The starting design is an antibody Fv that sits across loops and a neighbouring strand of YeiL, a DNA-binding transcriptional activator from Bacillaceae. Every structure and binding effect here is computed, not measured.

Target: MKNIQDEKLLQTTLQKYKLDKIVDLEKKPPFSLQYYDANEVILHEGTELESLLFLVDGKVKVTSSVATGKSLLLRFVQPFSIIGDIELIRNVSVQSQIKAVEKSLLIGLPRDYVRKTRIRSPFSECVRFSYTWDFKILTTSLLLPS

Starting design: VH: QVQLQESGPGLVKPSETLSLTCTVSGFSVSNYALHWVRQAPGKGLEWLGVIYTNSNTNYNTPFTSRLTISVDTSKNQFSLKLSSVTAADTAVYYCARLGQFGFAHWGQGTLVTVSS VL: EIVLTQSPDFQSVTPKEKVTITCRASQSVDYNLHWYQQKPDQSPKLLIKHASQLESGIPSRFSGSGSGTDFTLTINSLEAEDAATYYCQQDSGYPWTFGQGTKLEIK

Structure prediction before any mutation:
Amino acid sequence: MKNIQDEKLLQTTLQKYKLDKIVDLEKKPPFSLQYYDANEVILHEGTELESLLFLVDGKVKVTSSVATGKSLLLRFVQPFSIIGDIELIRNVSVQSQIKAVEKSLLIGLPRDYVRKTRIRSPFSECVRFSYTWDFKILTTSLLLPS
Amino acid sequence: QVQLQESGPGLVKPSETLSLTCTVSGFSVSNYALHWVRQAPGKGLEWLGVIYTNSNTNYNTPFTSRLTISVDTSKNQFSLKLSSVTAADTAVYYCARLGQFGFAHWGQGTLVTVSS
Amino acid sequence: EIVLTQSPDFQSVTPKEKVTITCRASQSVDYNLHWYQQKPDQSPKLLIKHASQLESGIPSRFSGSGSGTDFTLTINSLEAEDAATYYCQQDSGYPWTFGQGTKLEIK
């Protein structure tokens, strides 16, 4: 992951996806702008989530472990999506691996900030993406090489 | 405060099974992926494997036939069993847990010697 | 298997100097590389995560850089307490692997 110091890109992206409806921008949340390369692991299954993540460009895939060290593709995720909101609310580990399919841009918001401040809910469109991230809802099962 | 601590016999005979337990506090073993890493005396670190929250495992290639990692939720513990040990399995064994990235949490390690 | 090769294997250094340790991967690991410090008879301690992110509680004299196959750990103004063995580790692909280690000693 590469942290990008580009205030204009950050502000343009916050406006494009109306993050003021999710987070109080007047309090100057400590957002980070993060690039991930194709095939880069963003989150490992069963790990601690340290930031709330917002997928704002690119594409990621969600996989889960299966027997003998193989992976099951659960779904692809496209912008705009929130990653890790269920884990933060329920205080549980990352439930599935998240990997970039292509070069992807994410906005990160530190867990400590999210816990100290009240994030505006609801954003009804984003809630649907959250439940699909967290659960192994299988419409088509693929066994992926790892 | 996250804590992990290894326990088990310090001496194991060749061809027998090495059995270790990691006792954790500050989190539930059912809620995180849990890892074992070892270090032969004077040597580097070697990743052995992981058990995920769904009980699936992934083992380092040389150990796929000999290694078993399992969880005991009622005792808040997870364990390692390594069968058919040789002197090459003499090492300090660590249990570990990831943060978001990297192994942020380690046990203190326990030395297991394989000797007649 | 992804092999991580560190350089140098051993370095004797003077306090307050800048120290650079390198880690080279046999294939791209993107940014999925982490650095650990291990003192004698202690467990490893995470220093740098995801190539360049400083772990909480680690002094700012430690920094990491790189991506793909070439990575660097830098100690900017070495202190006596930094005498230890340093390891890089990748989690880009299974099996996860560590470098062979770099031992730093104080002159």

Antibody residues carry H: or L: for the heavy or light chain and are numbered sequentially along each. Target residues have no prefix.

CDR-H1 and CDR-H3 meet the loop around G46 to E50, while CDR-H2 lies against the strand at S65. The light chain reaches H44, E40 and the target's N-terminus. Each variant is compared with the parent sequence, the best design so far.

What do H:A33H and L:D30Y do together?

Prediction: The variant is predicted to bind much more weakly. In the parent, H:A33 of CDR-H1 nestles against G46, backbone bonded to backbone, and L:D30 of CDR-L1 touches E40. Histidine may crowd that close approach, but without a reliable model of the complex, neither change can be singled out.

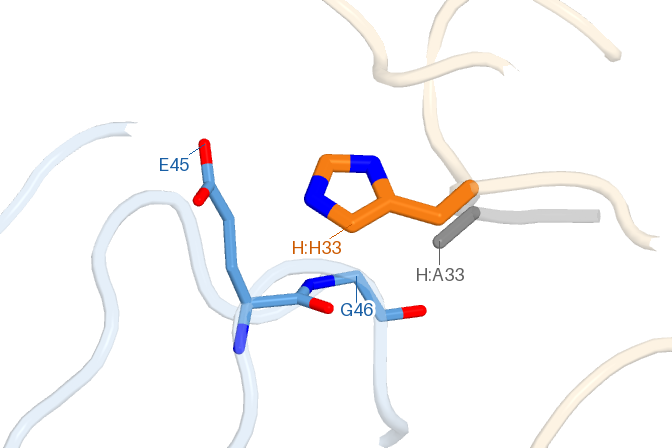
H:A33H beside E45 and G46, with the old side chain gray, the new one orange and target residues blue. Dashes in these pictures mark polar contacts in a single prediction; the text counts only contacts that most of the models share.

What about H:Y52F in CDR-H2?

Prediction: It is predicted to bind more tightly and becomes the parent sequence. The ring still rests against E45 and S65, although the H:T57 backbone bond to G69 and the H:Q100 contact with L43 disappear. The contacts don't explain the gain. Perhaps the hydroxyl is costly to bury.

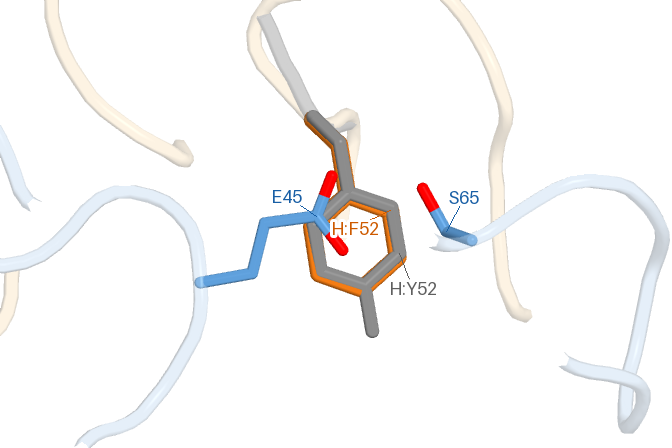
H:Y52F beside E45 and S65.

How does H:F52V fare with L:W96P?

Prediction: This pair is predicted to bind much more weakly, and its placement is uncertain. It removes the ring against E45 and S65 along with the CDR-L3 ring against H44. Either loss could matter, and proline may also distort its loop.

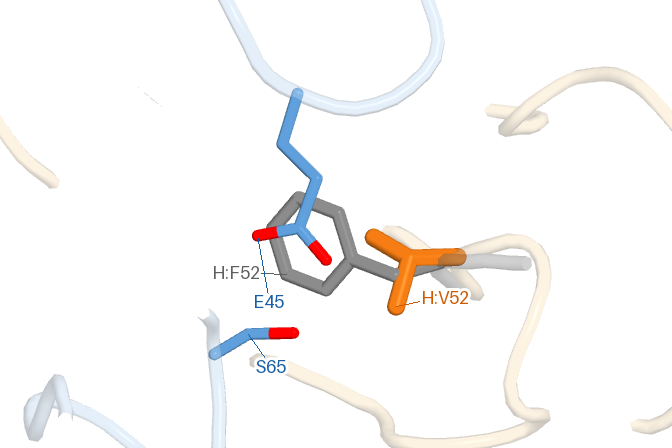
H:F52V near E45 and S65, with the variant laid onto the parent's pose.

What happens with H:F101Y and L:H50G?

Prediction: The variant is predicted to bind more tightly, and both changes carry forward. In CDR-H3, phenylalanine only grazes I42, whereas tyrosine hydrogen-bonds to its backbone. In CDR-L2, glycine gives up histidine's bonds to M1 and E40. Elsewhere, H:N31 gains contact with V92, and the G69 bond and L43 contact return. The credit cannot be divided between the changes.

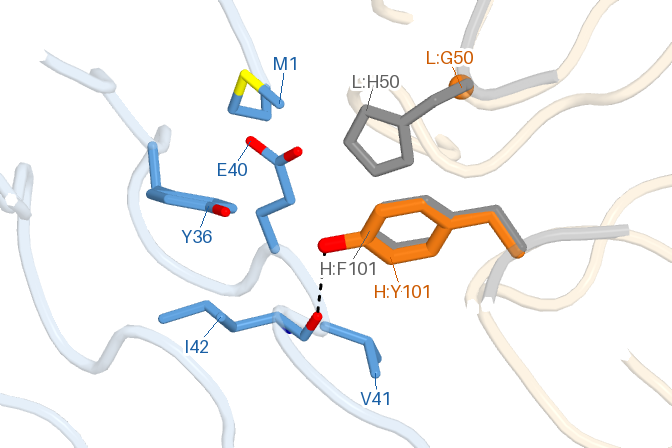
L:H50G and H:F101Y with M1, Y36, E40, V41 and I42.

What does H:F52I do?

Prediction: It is predicted to bind much more weakly, with no dependable bound structure. Isoleucine is hydrophobic but branched, which suggests that the surface at E45 and S65 prefers a flat ring.

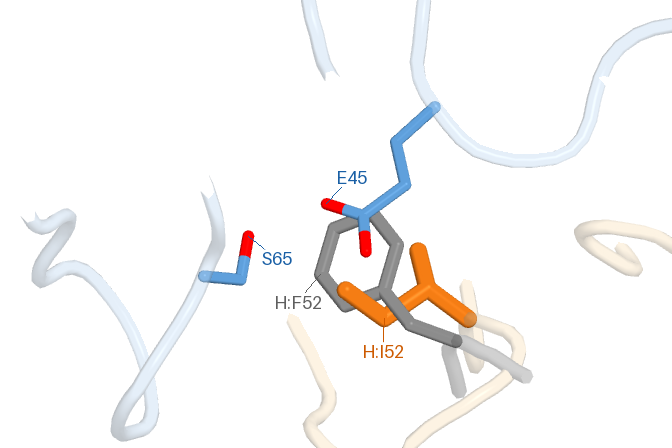
H:F52I beside E45 and S65.

How about H:N56Y with L:D91L?

Prediction: The combination is predicted to bind much more weakly. In CDR-H2, tyrosine still touches S65, V66 and A67 but loses asparagine's bond to the S65 backbone. In CDR-L3, aspartate hydrogen-bonds to H44, which leucine scarcely reaches. H:N31 and H:N54 also lose contacts. Lost polar pairing at either site is a plausible cause.

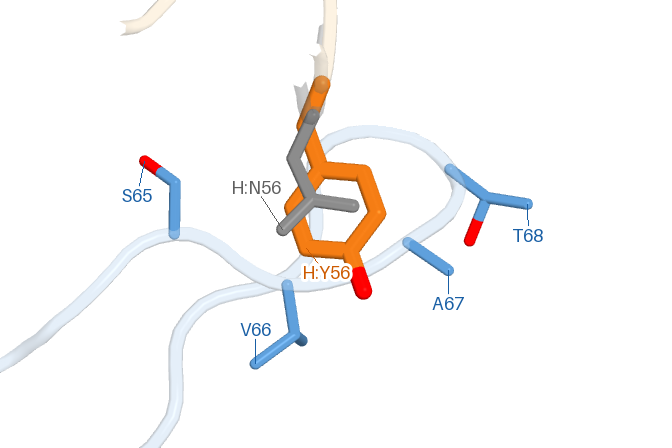
H:N56Y alongside S65, V66, A67 and T68.

What follows from H:Y101Q?

Prediction: It is predicted to bind about as tightly as the parent, which stays in place. Glutamine drops the I42 bond and only brushes M1, while H:N31 loses some contact with V92 and S93. The I42 bond therefore seems dispensable here.

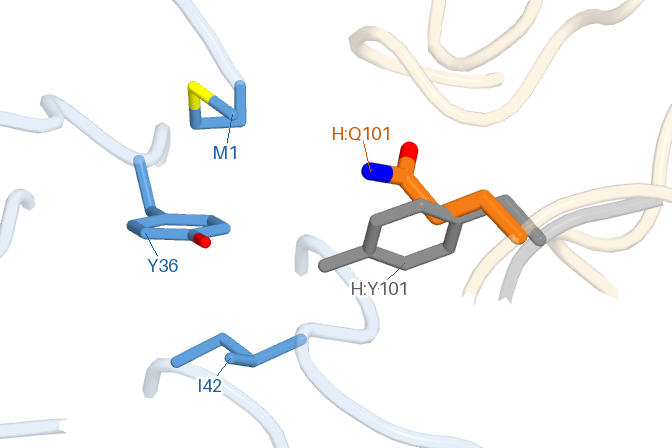
H:Y101Q with M1, Y36 and I42.

What if H:N31Q is paired with H:A33H?

Prediction: This variant is predicted to bind much more weakly and cannot be placed reliably. In the parent, these CDR-H1 residues meet V92, S93 and G46. Histidine at H:33 again accompanies a large drop, though again with another change present.

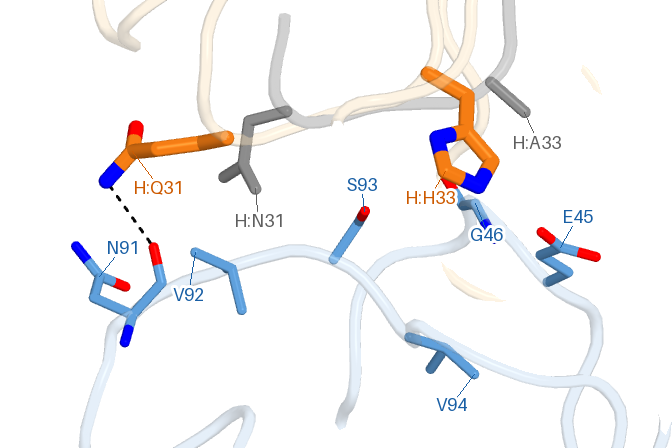
H:N31Q and H:A33H near E45, G46 and N91 to V94.

How does H:F52N compare?

Prediction: It is predicted to bind much more weakly. Asparagine keeps contact with E45 and adds a hydrogen bond to S65, and H:N54 and H:Q100 gain bonds too. However, H:T57 loses its bond to G69, and the L:D91 side chain loses its bond to H44. New polar contacts apparently cannot replace the ring.

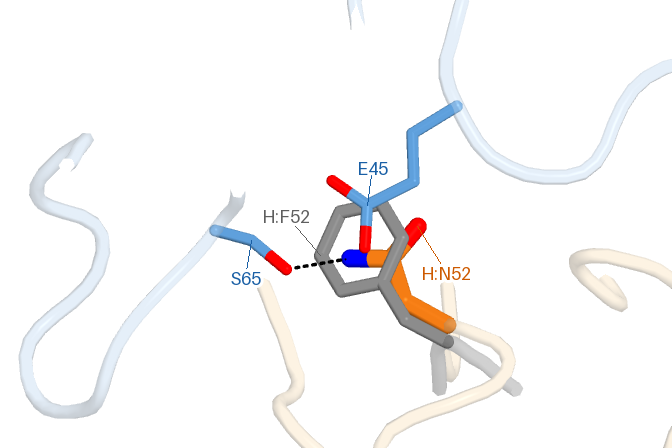
H:F52N beside E45 and S65.

What is the effect of H:N56S?

Prediction: Predicted binding is essentially unchanged, and the parent is kept. Serine still lies against S65, V66 and A67 without asparagine's bond to the S65 backbone, and H:N54 loses its bond to the S65 side chain. Neither bond looks essential.

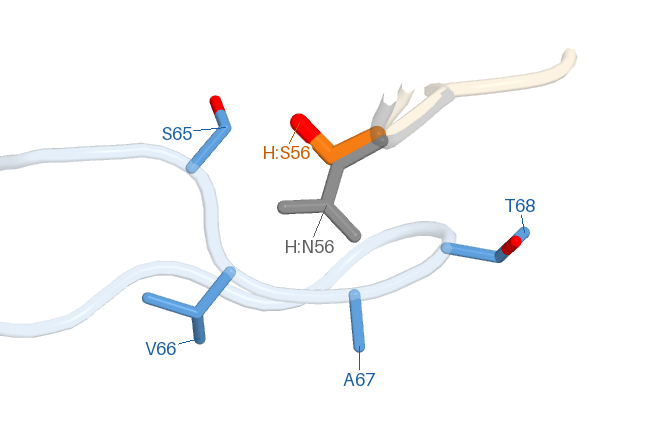
H:N56S alongside S65, V66, A67 and T68.

What do L:Y31I and L:D91L do together?

Prediction: The variant is predicted to bind much more weakly, with no trustworthy pose. It removes a CDR-L1 ring lying against M1, D37 and E40, plus the aspartate bonded to H44. Both variants containing L:D91L fare badly, which casts suspicion on it without isolating it.

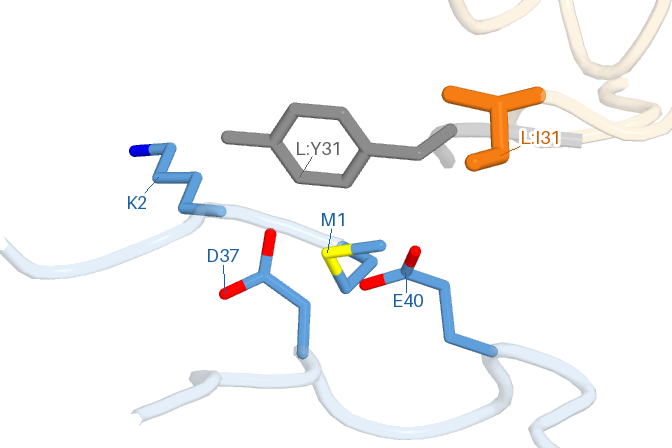
L:Y31I with M1, K2, D37 and E40.

What about H:Y59H with H:R97D?

Prediction: This pair is predicted to bind more weakly. H:Y59 in CDR-H2 touches T68, and H:R97 in CDR-H3 forms a salt bridge with E48. Neither replacement keeps a steady contact. H:Y32 gains a bond to E48, while H:T57 loses its bond to G69. Reversing a charge near E48 is a likely cost, though it is not tested alone.

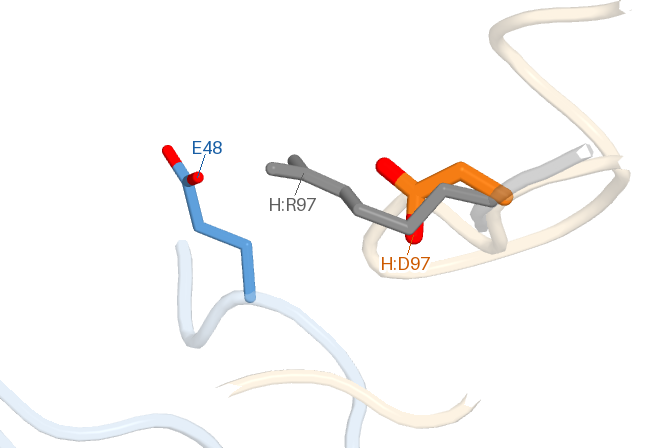
H:R97D near E48.

How does H:N31L fare with L:Q53W?

Prediction: The combination is predicted to bind much more weakly. Leucine keeps the main-chain bond to S93 but loses asparagine's side-chain bond and its contact with V92. In CDR-L2, tryptophan leans on M1 and N3, where glutamine only skims M1. H:Y101 also loses its I42 bond. Similar losses are tolerated with H:Y101Q, so they don't readily explain this drop.

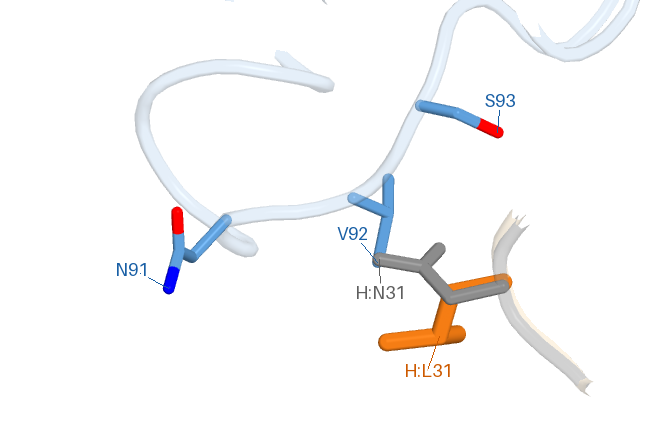
H:N31L beside N91, V92 and S93.

What does H:A33Q do?

Prediction: It is predicted to bind much more weakly. Glutamine keeps alanine's contacts with G46, reaches T47 and bonds to the E45 backbone. Yet H:N31 loses some contact with V92 and S93, and H:T57 lets go of G69. A larger side chain may strain the fit, consistent with the histidine variants.

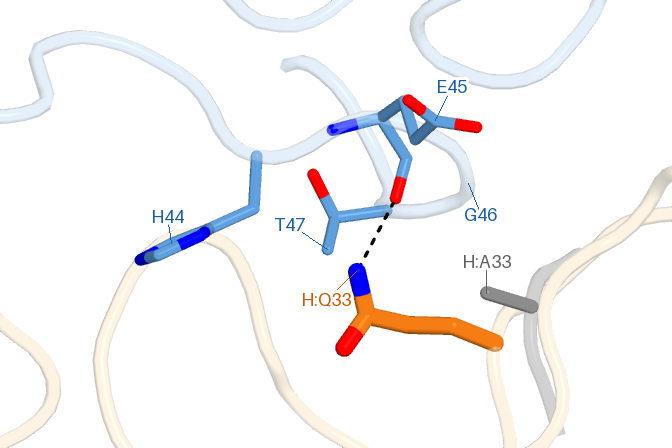
H:A33Q with H44, E45, G46 and T47.

What happens with H:F52E and H:Y101F?

Prediction: The variant is predicted to bind much more weakly, and no convincing complex emerges. Glutamate replaces a ring with a negative charge near E45, while phenylalanine lacks the hydroxyl that bonds to I42. The single changes at these positions make H:F52E the likelier cause.

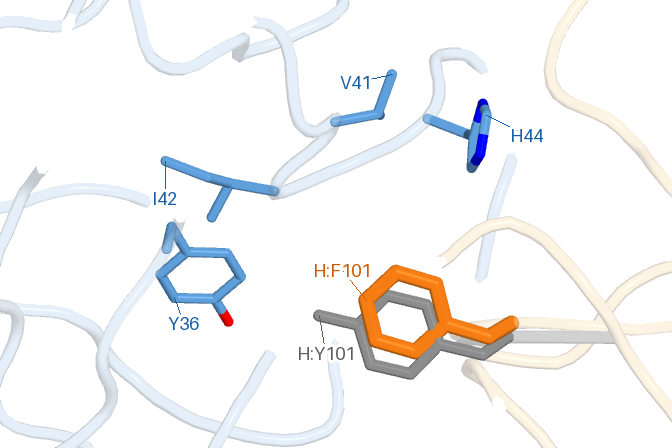
H:Y101F with Y36, V41, I42 and H44.

How about L:D30S with L:G93D?

Prediction: This pair is predicted to bind more tightly, and both changes are kept. Serine preserves the E40 contact while removing a negative charge close to D37. L:93, in CDR-L3, has no lasting target contact before or after. The gain comes despite losing the L:K49 salt bridge to E50 and some H:N31 contacts. Reduced repulsion is a plausible reason, but L:G93D may contribute.

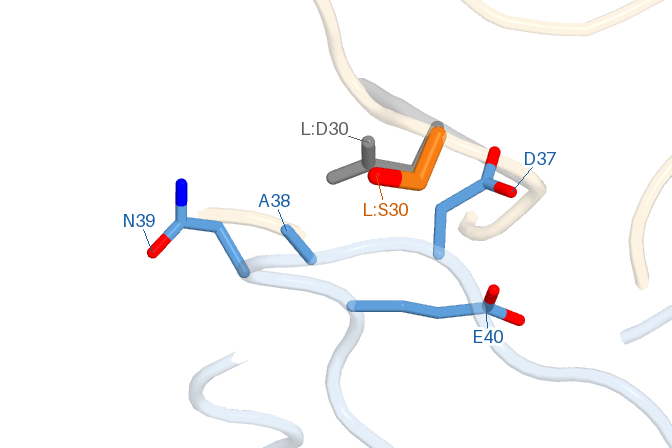
L:D30S near D37, A38, N39 and E40.

The best design overall combines H:Y52F, H:F101Y, L:D30S, L:H50G and L:G93D. It is predicted to bind much more tightly than the start, with a confidently modelled interface.

Final design: VH: QVQLQESGPGLVKPSETLSLTCTVSGFSVSNYALHWVRQAPGKGLEWLGVIFTNSNTNYNTPFTSRLTISVDTSKNQFSLKLSSVTAADTAVYYCARLGQYGFAHWGQGTLVTVSS VL: EIVLTQSPDFQSVTPKEKVTITCRASQSVSYNLHWYQQKPDQSPKLLIKGASQLESGIPSRFSGSGSGTDFTLTINSLEAEDAATYYCQQDSDYPWTFGQGTKLEIK

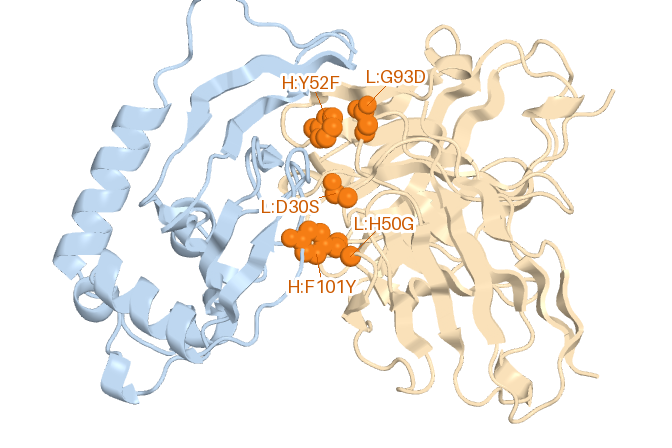
The final complex, with the target pale blue, the binder pale orange and side chains that differ from the start as orange spheres.

For this target, the predictions most clearly favor an aromatic ring at H:52 against E45 and S65, preferably phenylalanine, and a small residue, alanine, at H:33 against G46. H:56 tolerates asparagine or serine, and H:101 tyrosine or glutamine.

With less certainty, because the evidence comes from paired changes, they favor aspartate at L:91 and tryptophan at L:96 around H44, arginine at H:97 opposite E48, asparagine at H:31 by S93, and tyrosine at L:31 with a small neutral residue at L:30 near D37 and E40. They argue against bulk at H:33, non-aromatic residues at H:52 and, more tentatively, negative charges facing the target's acidic loops. At H:33 and H:52, the predictions favor a close fit over extra hydrogen bonds.